The target is a DUF2147 domain-containing protein from Hyphomicrobiales.

Target sequence: MATPRLAIASISLAFLAVASPARADSIDGKWCSEDGRRIVIDGAMGLWGQAGLRLTGEYLRYTYLFAMPAGEPEAGQRVEMRFRRADQRIAVKIGDGEPKLWQKCPPEVS

Starting binder: RNFELSEEIRRRAQRAIRRLLERYAGYLGEDYDYLFEFGKRTLFSGLEGIEDDEEIEREIREFLDEFEEFIREKIRAQQ

In silico complex, binder last:
Amino acid sequence: MATPRLAIASISLAFLAVASPARADSIDGKWCSEDGRRIVIDGAMGLWGQAGLRLTGEYLRYTYLFAMPAGEPEAGQRVEMRFRRADQRIAVKIGDGEPKLWQKCPPEVS
Amino acid sequence: RNFELSEEIRRRAQRAIRRLLERYAGYLGEDYDYLFEFGKRTLFSGLEGIEDDEEIEREIREFLDEFEEFIREKIRAQQ
């Protein structure tokens, strides 16, 4: 009866359980605001701004949550980004501010 | 109707979200209502515009799997 059949729950789980497969319509992608702000989202990983500052956000398929990084006027405030399939834009709410719409960044041509 | 979710699908999705949260209700406390509204808002924002009912159902199932892991991560972070 008392046998060690529990084991194993610890390592295999969290990190790799969540594959980040490309989804046709999710919040993954490159997003640009009208005033020149930018984020790249790939699952929980985010790259903020032109320098690509690494963020680790809370990712749920159509939503990405993170704290505004240092160097921004809103540094430290909670940011909620939510994908809108109907118009292929994201609604971005910073702190208690009004949501603003961002769109897919133009392709990086050159 | 192709660009709008039917009320029938909306109700089923909401019930599925609620059933999921009920499995974790003992750990959620005040977060329960927030997570219910958050889950609805997130899912419906992603479903609007899908025309195919089978695709809608698949998206709901995949969302619920991801939402469950999201909930479990929230609970673990509080431990």
């Amino acid at each position: 009866m008392a046998t060690p059949r529990l084991a194993i729950a610890s390592i295999s789980l969290a990190f790799l359980a969540v594959a980040s497969p490309a989804r046709a319509d999710s919040i993954d992608g490159k997003w640009c605001s009208e005033d020149g702000r930018r984020i790249v989202i790939d699952g929980a990983m985010g790259l903020w701004g032109q320098a690509g500052l690494r963020l680790t956000g809370e990712y749920l398929r159509y939503t990405y949550l993170f704290a505004m990084p240092a160097g921004e006027p809103e540094a430290g405030q909670r940011v909620e980004m939510r994908f809108r399939r109907a118009d292929q834009r994201i609604a971005v709410k910073i702190g208690d501010g009004e949501p603003k719409l961002w769109q897919k960044c133009p392709p990086e041509v050159s | 109707r192709n660009f709008e979710l039917s009320e029938e699908i909306r109700r089923r999705a909401q019930r599925a979200i609620r059933r999921l949260l009920e499995r974790y209700a003992g750990y959620l406390g005040e977060d329960y209502d927030y997570l219910f509204e958050f889950g609805k808002r997130t899912l419906f924002s992603g479903l609007e515009g899908i025309e195919d009912d089978e695709e809608i159902e698949r998206e709901i199932r995949e969302f619920l799997d991801e939402f469950e892991e999201f909930i479990r991560e929230k609970i673990r972070a509080q431990q």

Every structure and outcome we will see is a computational prediction, and none has been measured.

## Candidate 1

With the starting binder as the reference, we begin with F70S. The binder's F70, in helix 3, rests against target E58 and L60. The candidate scores about level with the reference. Serine only grazes target Y59 and L60, so the ring seems dispensable here. We keep the reference.

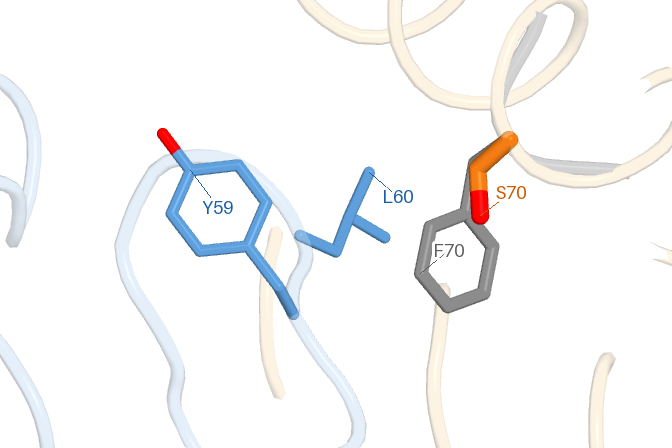
F70S near target Y59 and L60, with the old binder laid onto the new pose; old side chains are gray, new ones orange and target residues blue. In every panel, a dashed line is a polar contact in that particular model; a bond that most other predictions lack is treated as absent in the text.

## Candidate 2

Next comes F63L/E66R/F67L, all in helix 3. Binder F63 contacts target L60, R61 and Y62, E66 forms a salt bridge with R61, and F67 touches L60. The combination is computed to be strongly unfavorable, and no reliable complex emerges. Arginine facing target R61 could be repulsive, but we cannot separate the three effects.

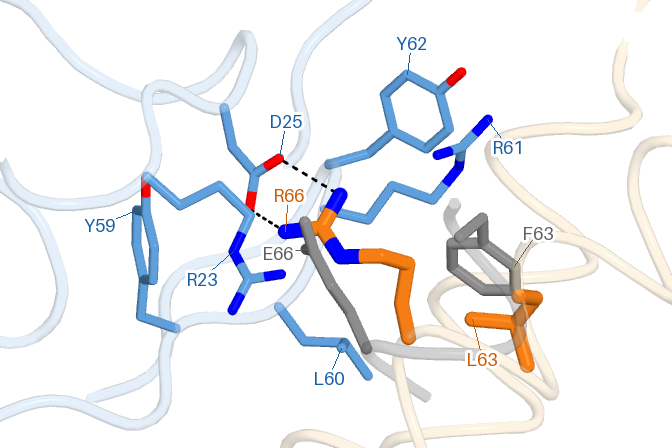
E66R and F63L with target R23, D25 and Y59 through Y62.

## Candidate 3

Now S45N, in helix 2. The binder's serine hydrogen-bonds to target R82 and the backbone of F83, and its own backbone bonds to that of R85. Predicted affinity is essentially unchanged, so the reference stays. Asparagine merely lies against R82, suggesting that those particular bonds are not essential.

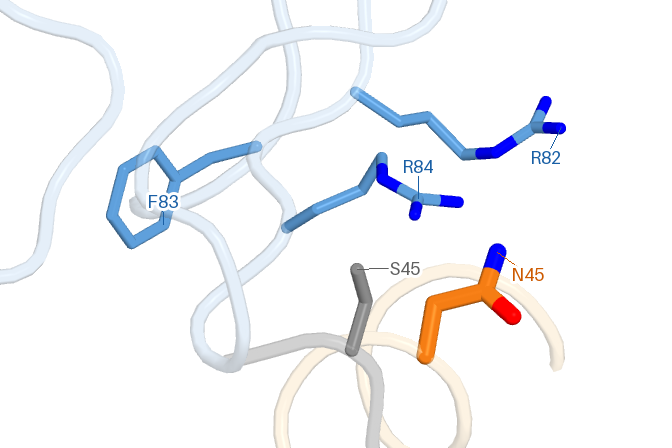
S45N beside target R82, F83 and R84.

## Candidate 4

Staying in helix 2, we try R41Q/L43A/S45M. Binder R41 pairs with target E80 while sitting near the like-charged R82, L43 brushes Y62, and S45 bonds to R82, F83 and R85. This scores far below the reference, with no dependable binding arrangement. Losing the salt bridge or crowding position 45 might be responsible.

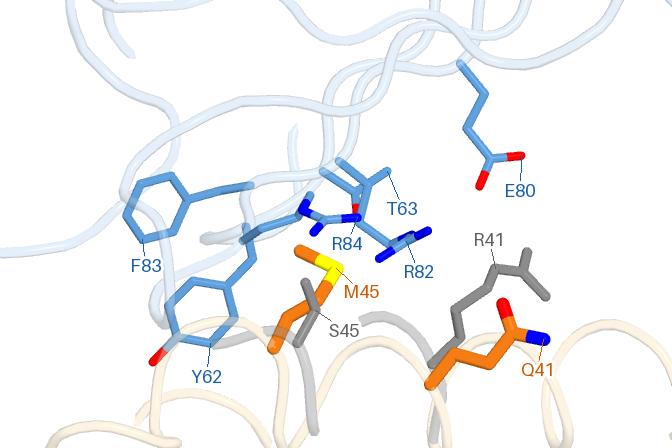
S45M and R41Q laid onto the earlier pose, near target Y62, T63, E80 and R82 through R84.

## Candidate 5

Consider T42Q/F63D/E73L. Binder T42, in helix 2, nestles against target L60 and Y62 and hydrogen-bonds to T63. F63 covers target L60 through Y62, while E73 has no lasting contact. The set is expected to reduce affinity sharply, and its placement is uncertain. A charge beside the hydrophobic target L60 is one possible cause.

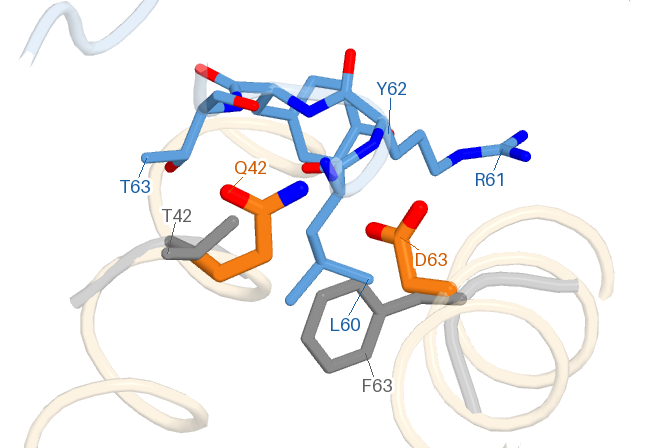
T42Q and F63D laid onto the earlier pose, near target L60 through T63.

## Candidate 6

T42V alters just the binder threonine that meets target L60, Y62 and T63. The candidate scores far below the reference and finds no convincing pose. Valine has nearly the same shape, with a methyl in place of the hydroxyl, so we can infer that this site needs a hydrogen-bonding group.

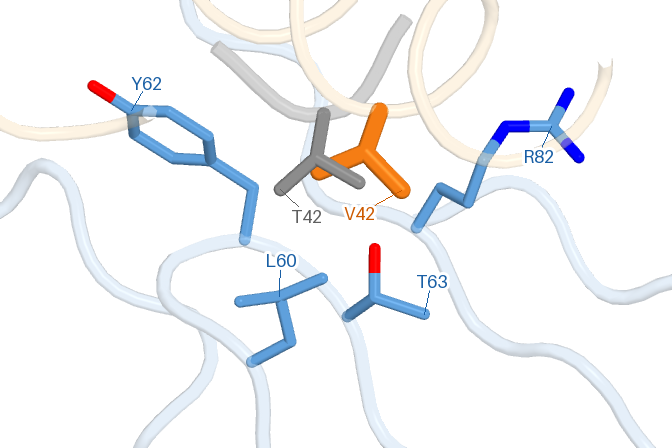
T42V with target L60, Y62, T63 and R82.

## Candidate 7

Here is R10K/T42S/S45T. Binder R10, in helix 1, makes no steady contact, while T42 bonds to target T63 and S45 to R82, F83 and R85. The computed effect is about neutral, and the reference stands. S42 bonds to target T63 and the L60 backbone, and T45 still bonds to R82. Retaining both hydroxyls probably explains the tolerance.

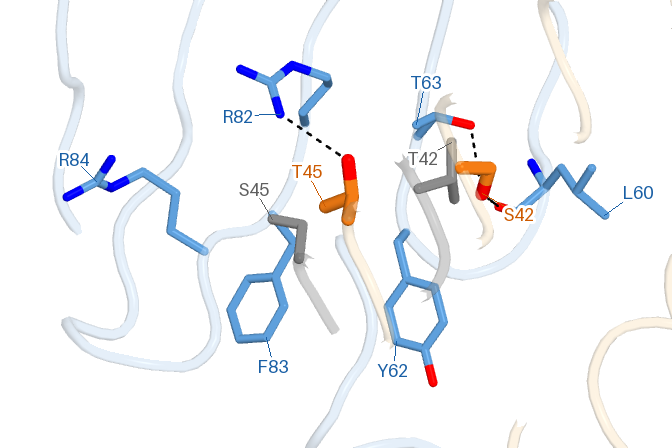
T42S and S45T among target L60, Y62, T63 and R82 through R84.

## Candidate 8

E73D shortens an acidic binder side chain in helix 3 that has no persistent target partner. It scores much like the reference, which we retain. Aspartate finds no partner either, as we might expect outside the interface.

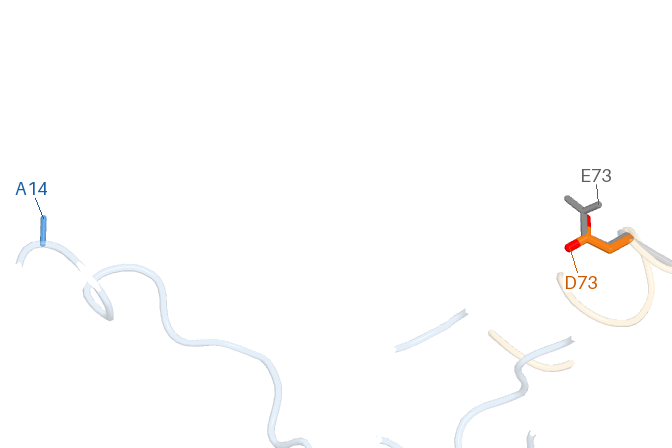
E73D shown with target A14.

## Candidate 9

We turn to G46F, in helix 2, where the binder's glycine makes a backbone hydrogen bond to target R85. This substitution is expected to reduce affinity greatly, and the model cannot settle on a complex. A bulky ring probably blocks the close approach that glycine allows.

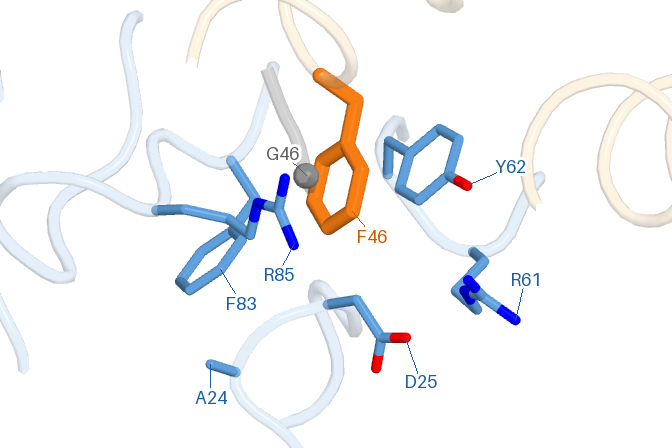
G46F with target A24, D25, R61, Y62, F83 and R85.

## Candidate 10

Take T42L/E59L/F63W. Binder T42 bonds to target T63, E59 in helix 3 pairs with R61 and bonds to Y62, and F63 lies across L60 through Y62. Together the substitutions are computed to be highly unfavorable, leaving no trustworthy pose. Leucine lacks a polar group at 42, as valine did, though the lost charge and larger ring may also matter.

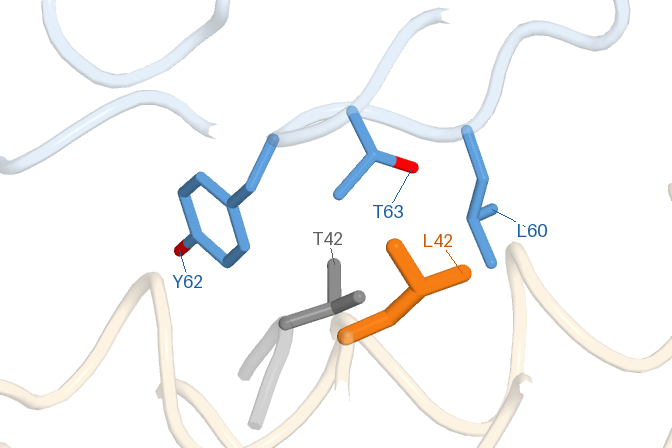
T42L beside target L60, Y62 and T63.

## Candidate 11

F63A removes the binder ring that sits on target L60, R61 and Y62. The candidate scores below the reference. Alanine reaches only R61, and although binder Y34 gains contact with target L65, the smaller side chain probably leaves this patch poorly covered.

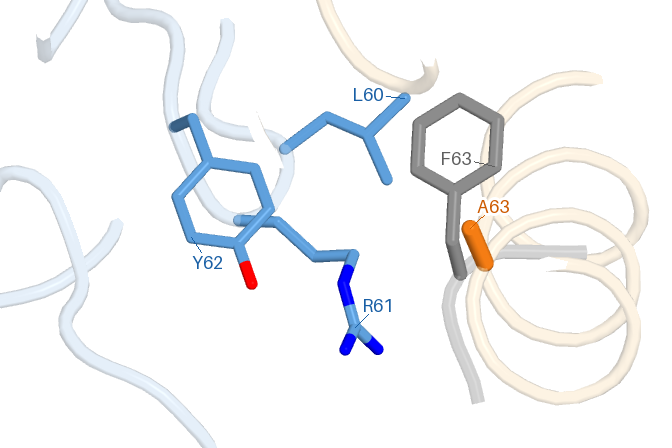
F63A facing target L60, R61 and Y62.

## Candidate 12

Now L43M/I50P/E66Q. Binder L43 skims target Y62, I50 in the loop after helix 2 leans on R85, and E66 pairs with R61. We expect reduced affinity from this model. M43 and P50 hold no steady contacts, and Q66 touches target R61 without a salt bridge. Binder E48 picks up target R85, but T42 loses its contacts, so several losses may contribute.

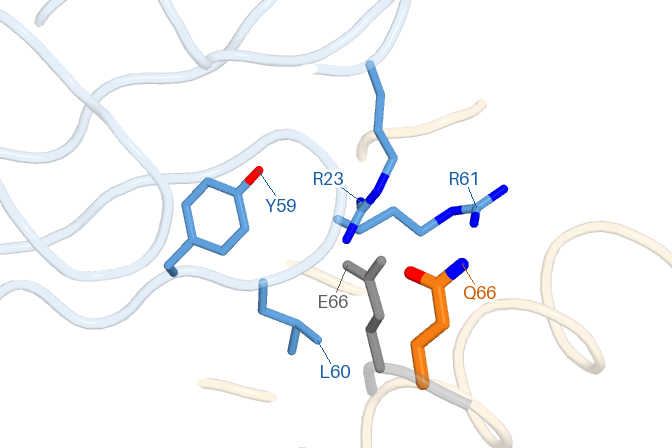
E66Q with target R23, Y59, L60 and R61.

## Candidate 13

In L43D/G46A/F67L, we replace the binder residues that lightly touch target Y62, bond to R85 and rest on L60, respectively. The result scores far below the reference, with no well-defined complex. Even a methyl may be too much at 46, but the accompanying substitutions leave that open.

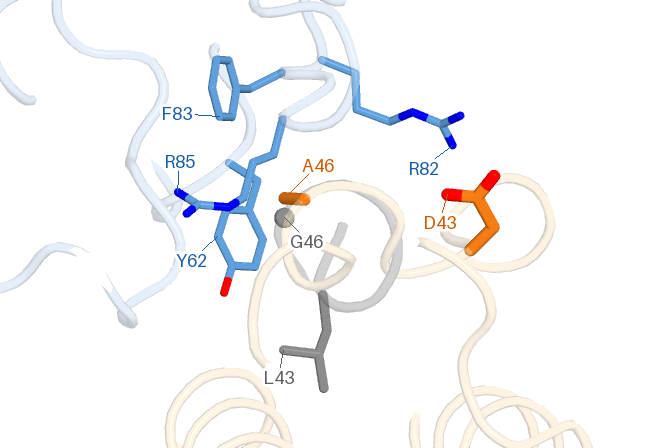
G46A and L43D near target Y62, R82, F83 and R85.

## Candidate 14

G46P/F63M/F67H alters the binder's backbone link to target R85 and two rings that meet target L60. It is computed to be very unfavorable, and no pose is credible. Proline tends to disrupt helices, which offers one explanation, although either ring replacement could contribute.

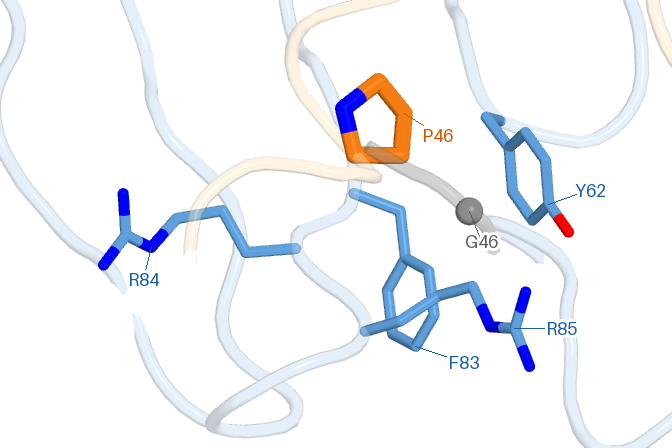
G46P with target Y62, F83, R84 and R85.

## Candidate 15

Back in the loop, I50M replaces the binder isoleucine that lies against target R85. It is expected to enhance affinity, and this candidate becomes the reference. Methionine keeps the R85 contact, while binder E59 now also presses against target Y62. A flexible, unbranched chain may fit more easily, but the contacts reveal little about why.

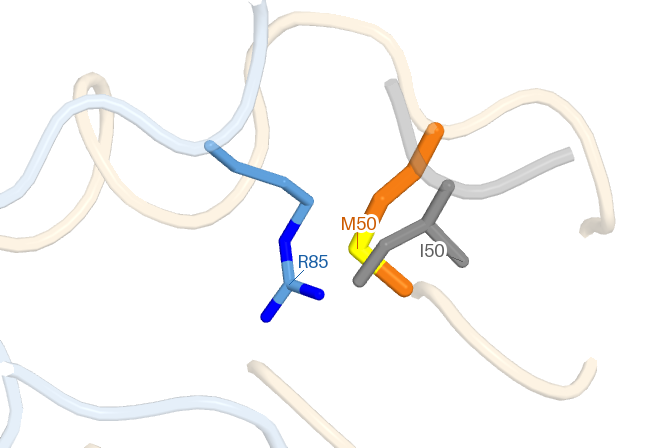
I50M beside target R85.

## Candidate 16

On that background we test S45A, at the binder serine that bonds to target R82, F83 and R85. It scores below the reference. Alanine makes only glancing contact with F83 and R85. Since asparagine and threonine were tolerated, this site seems to prefer a modest polar side chain.

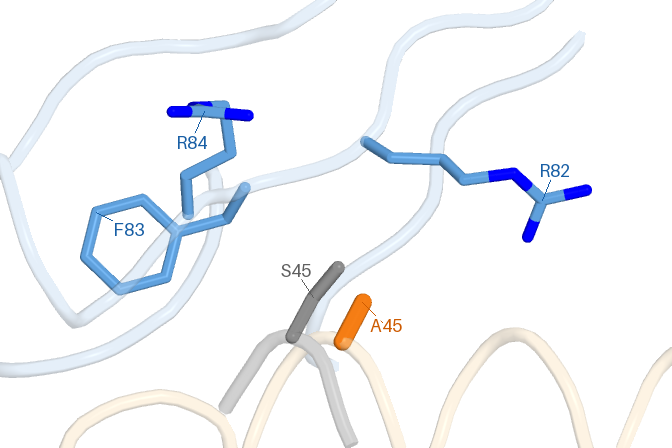
S45A near target R82, F83 and R84.

## Candidate 17

D33E/Y34R/T42N lies wholly in helix 2. Binder D33 has no steady partner, Y34 grazes target L65 and R78, and T42 meets L60, Y62 and T63. The combination is computed to be unfavorable. N42 bonds to target T63 and the L60 and Y62 backbones, but E33 and R34 find no partners, and binder E59 loses a salt bridge to target R85. Those losses may outweigh the new bonds.

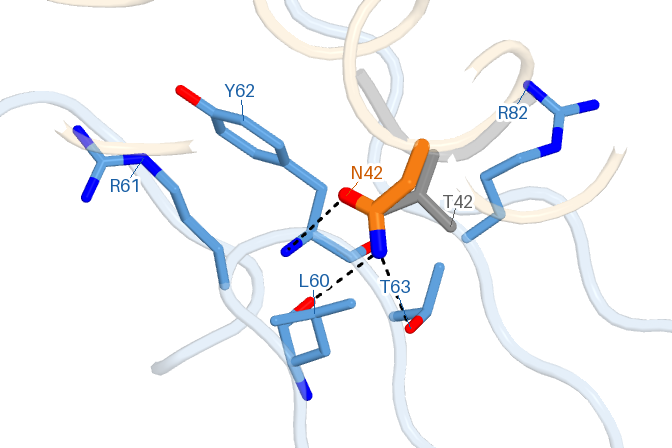
T42N with target L60 through T63 and R82.

## Candidate 18

Next is F3E/T42N/F63L. Binder F3, in the N-terminal loop, has no regular contact. T42 meets target L60, Y62 and T63, and F63 now rests on L60 and R61. The candidate scores above the reference and replaces it.

E3 stays out of contact. N42 sits against target L60 and Y62 and bonds to the Y62 backbone, while L63 touches R61 and Y62. Binder Y34 gains a hydrogen bond to target E58 and contact with L65, and F38 reaches E58. Binder R41 is no longer close to target R82, though M50 loses R85. The helices may be seated better, but no single substitution can take the credit.

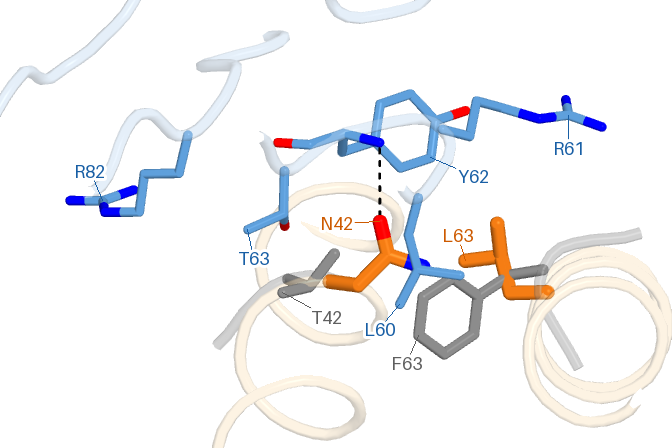
T42N and F63L with target L60 through T63 and R82.

## Candidate 19

N42E puts a charge on the binder residue that touches target L60 and bonds to the Y62 backbone. A large reduction in affinity is expected, so we keep the reference. Glutamate bonds to target T63 and the R61 through T63 backbone. However, binder E62 loses its salt bridge to target R23, F38 and F70 lose contacts, and R41 again nears target R82. The cost of burying a longer, charged side chain probably exceeds what its bonds return.

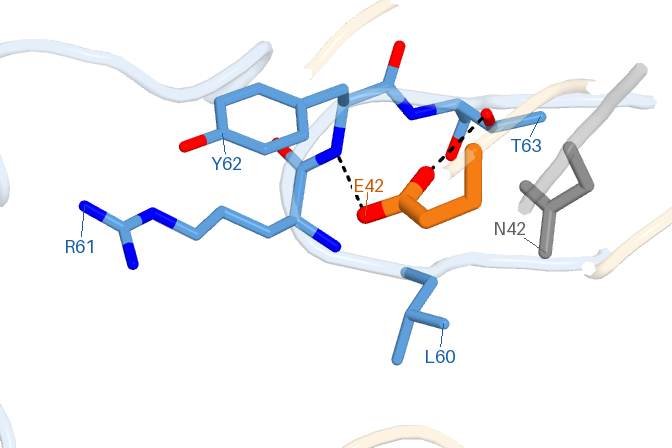
N42E against target L60 through T63.

## What this target wants

The best design is candidate 18, carrying F3E/T42N/I50M/F63L. It scores far above the starting binder, and its interface is predicted with confidence.

Final binder: RNEELSEEIRRRAQRAIRRLLERYAGYLGEDYDYLFEFGKRNLFSGLEGMEDDEEIEREIRELLDEFEEFIREKIRAQQ

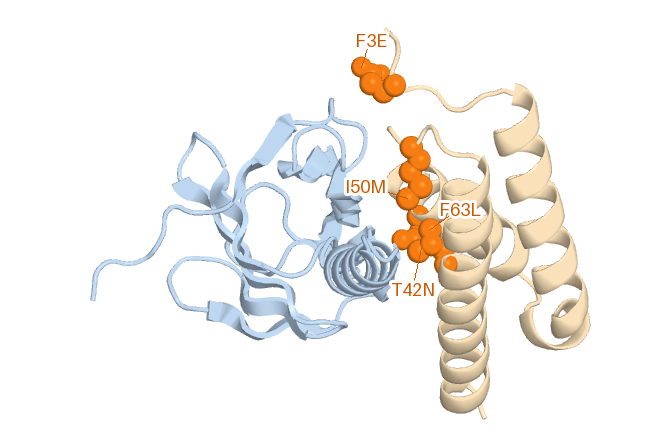
The final complex, with the target pale blue, the binder pale orange and side chains that differ from the start as orange spheres.

The predictions favor helices 2 and 3 gathered around target L60 through T63. Binder position 42 needs a compact, neutral hydrogen-bonding side chain: asparagine in the best design, or threonine or serine. Position 45 prefers a small polar residue, and 46 is best left as glycine. Position 63 suits leucine or phenylalanine, and the loop favors methionine at 50.

Binder F38 and F67 supply aromatic contact with target L60, and Y34 bonds to E58, although none was tested alone. The ring of binder F70 appears optional. Around this core, binder E59, E62 and E66 pair with target R85, R23 and R61, while binder R41 and K74 pair with target E80 and E58.

The predictions argue against valine or glutamate at binder position 42, alanine at 45 or 63, and bulk at 46. Less certainly, they also discourage removing or reversing the charges that face the target's arginines.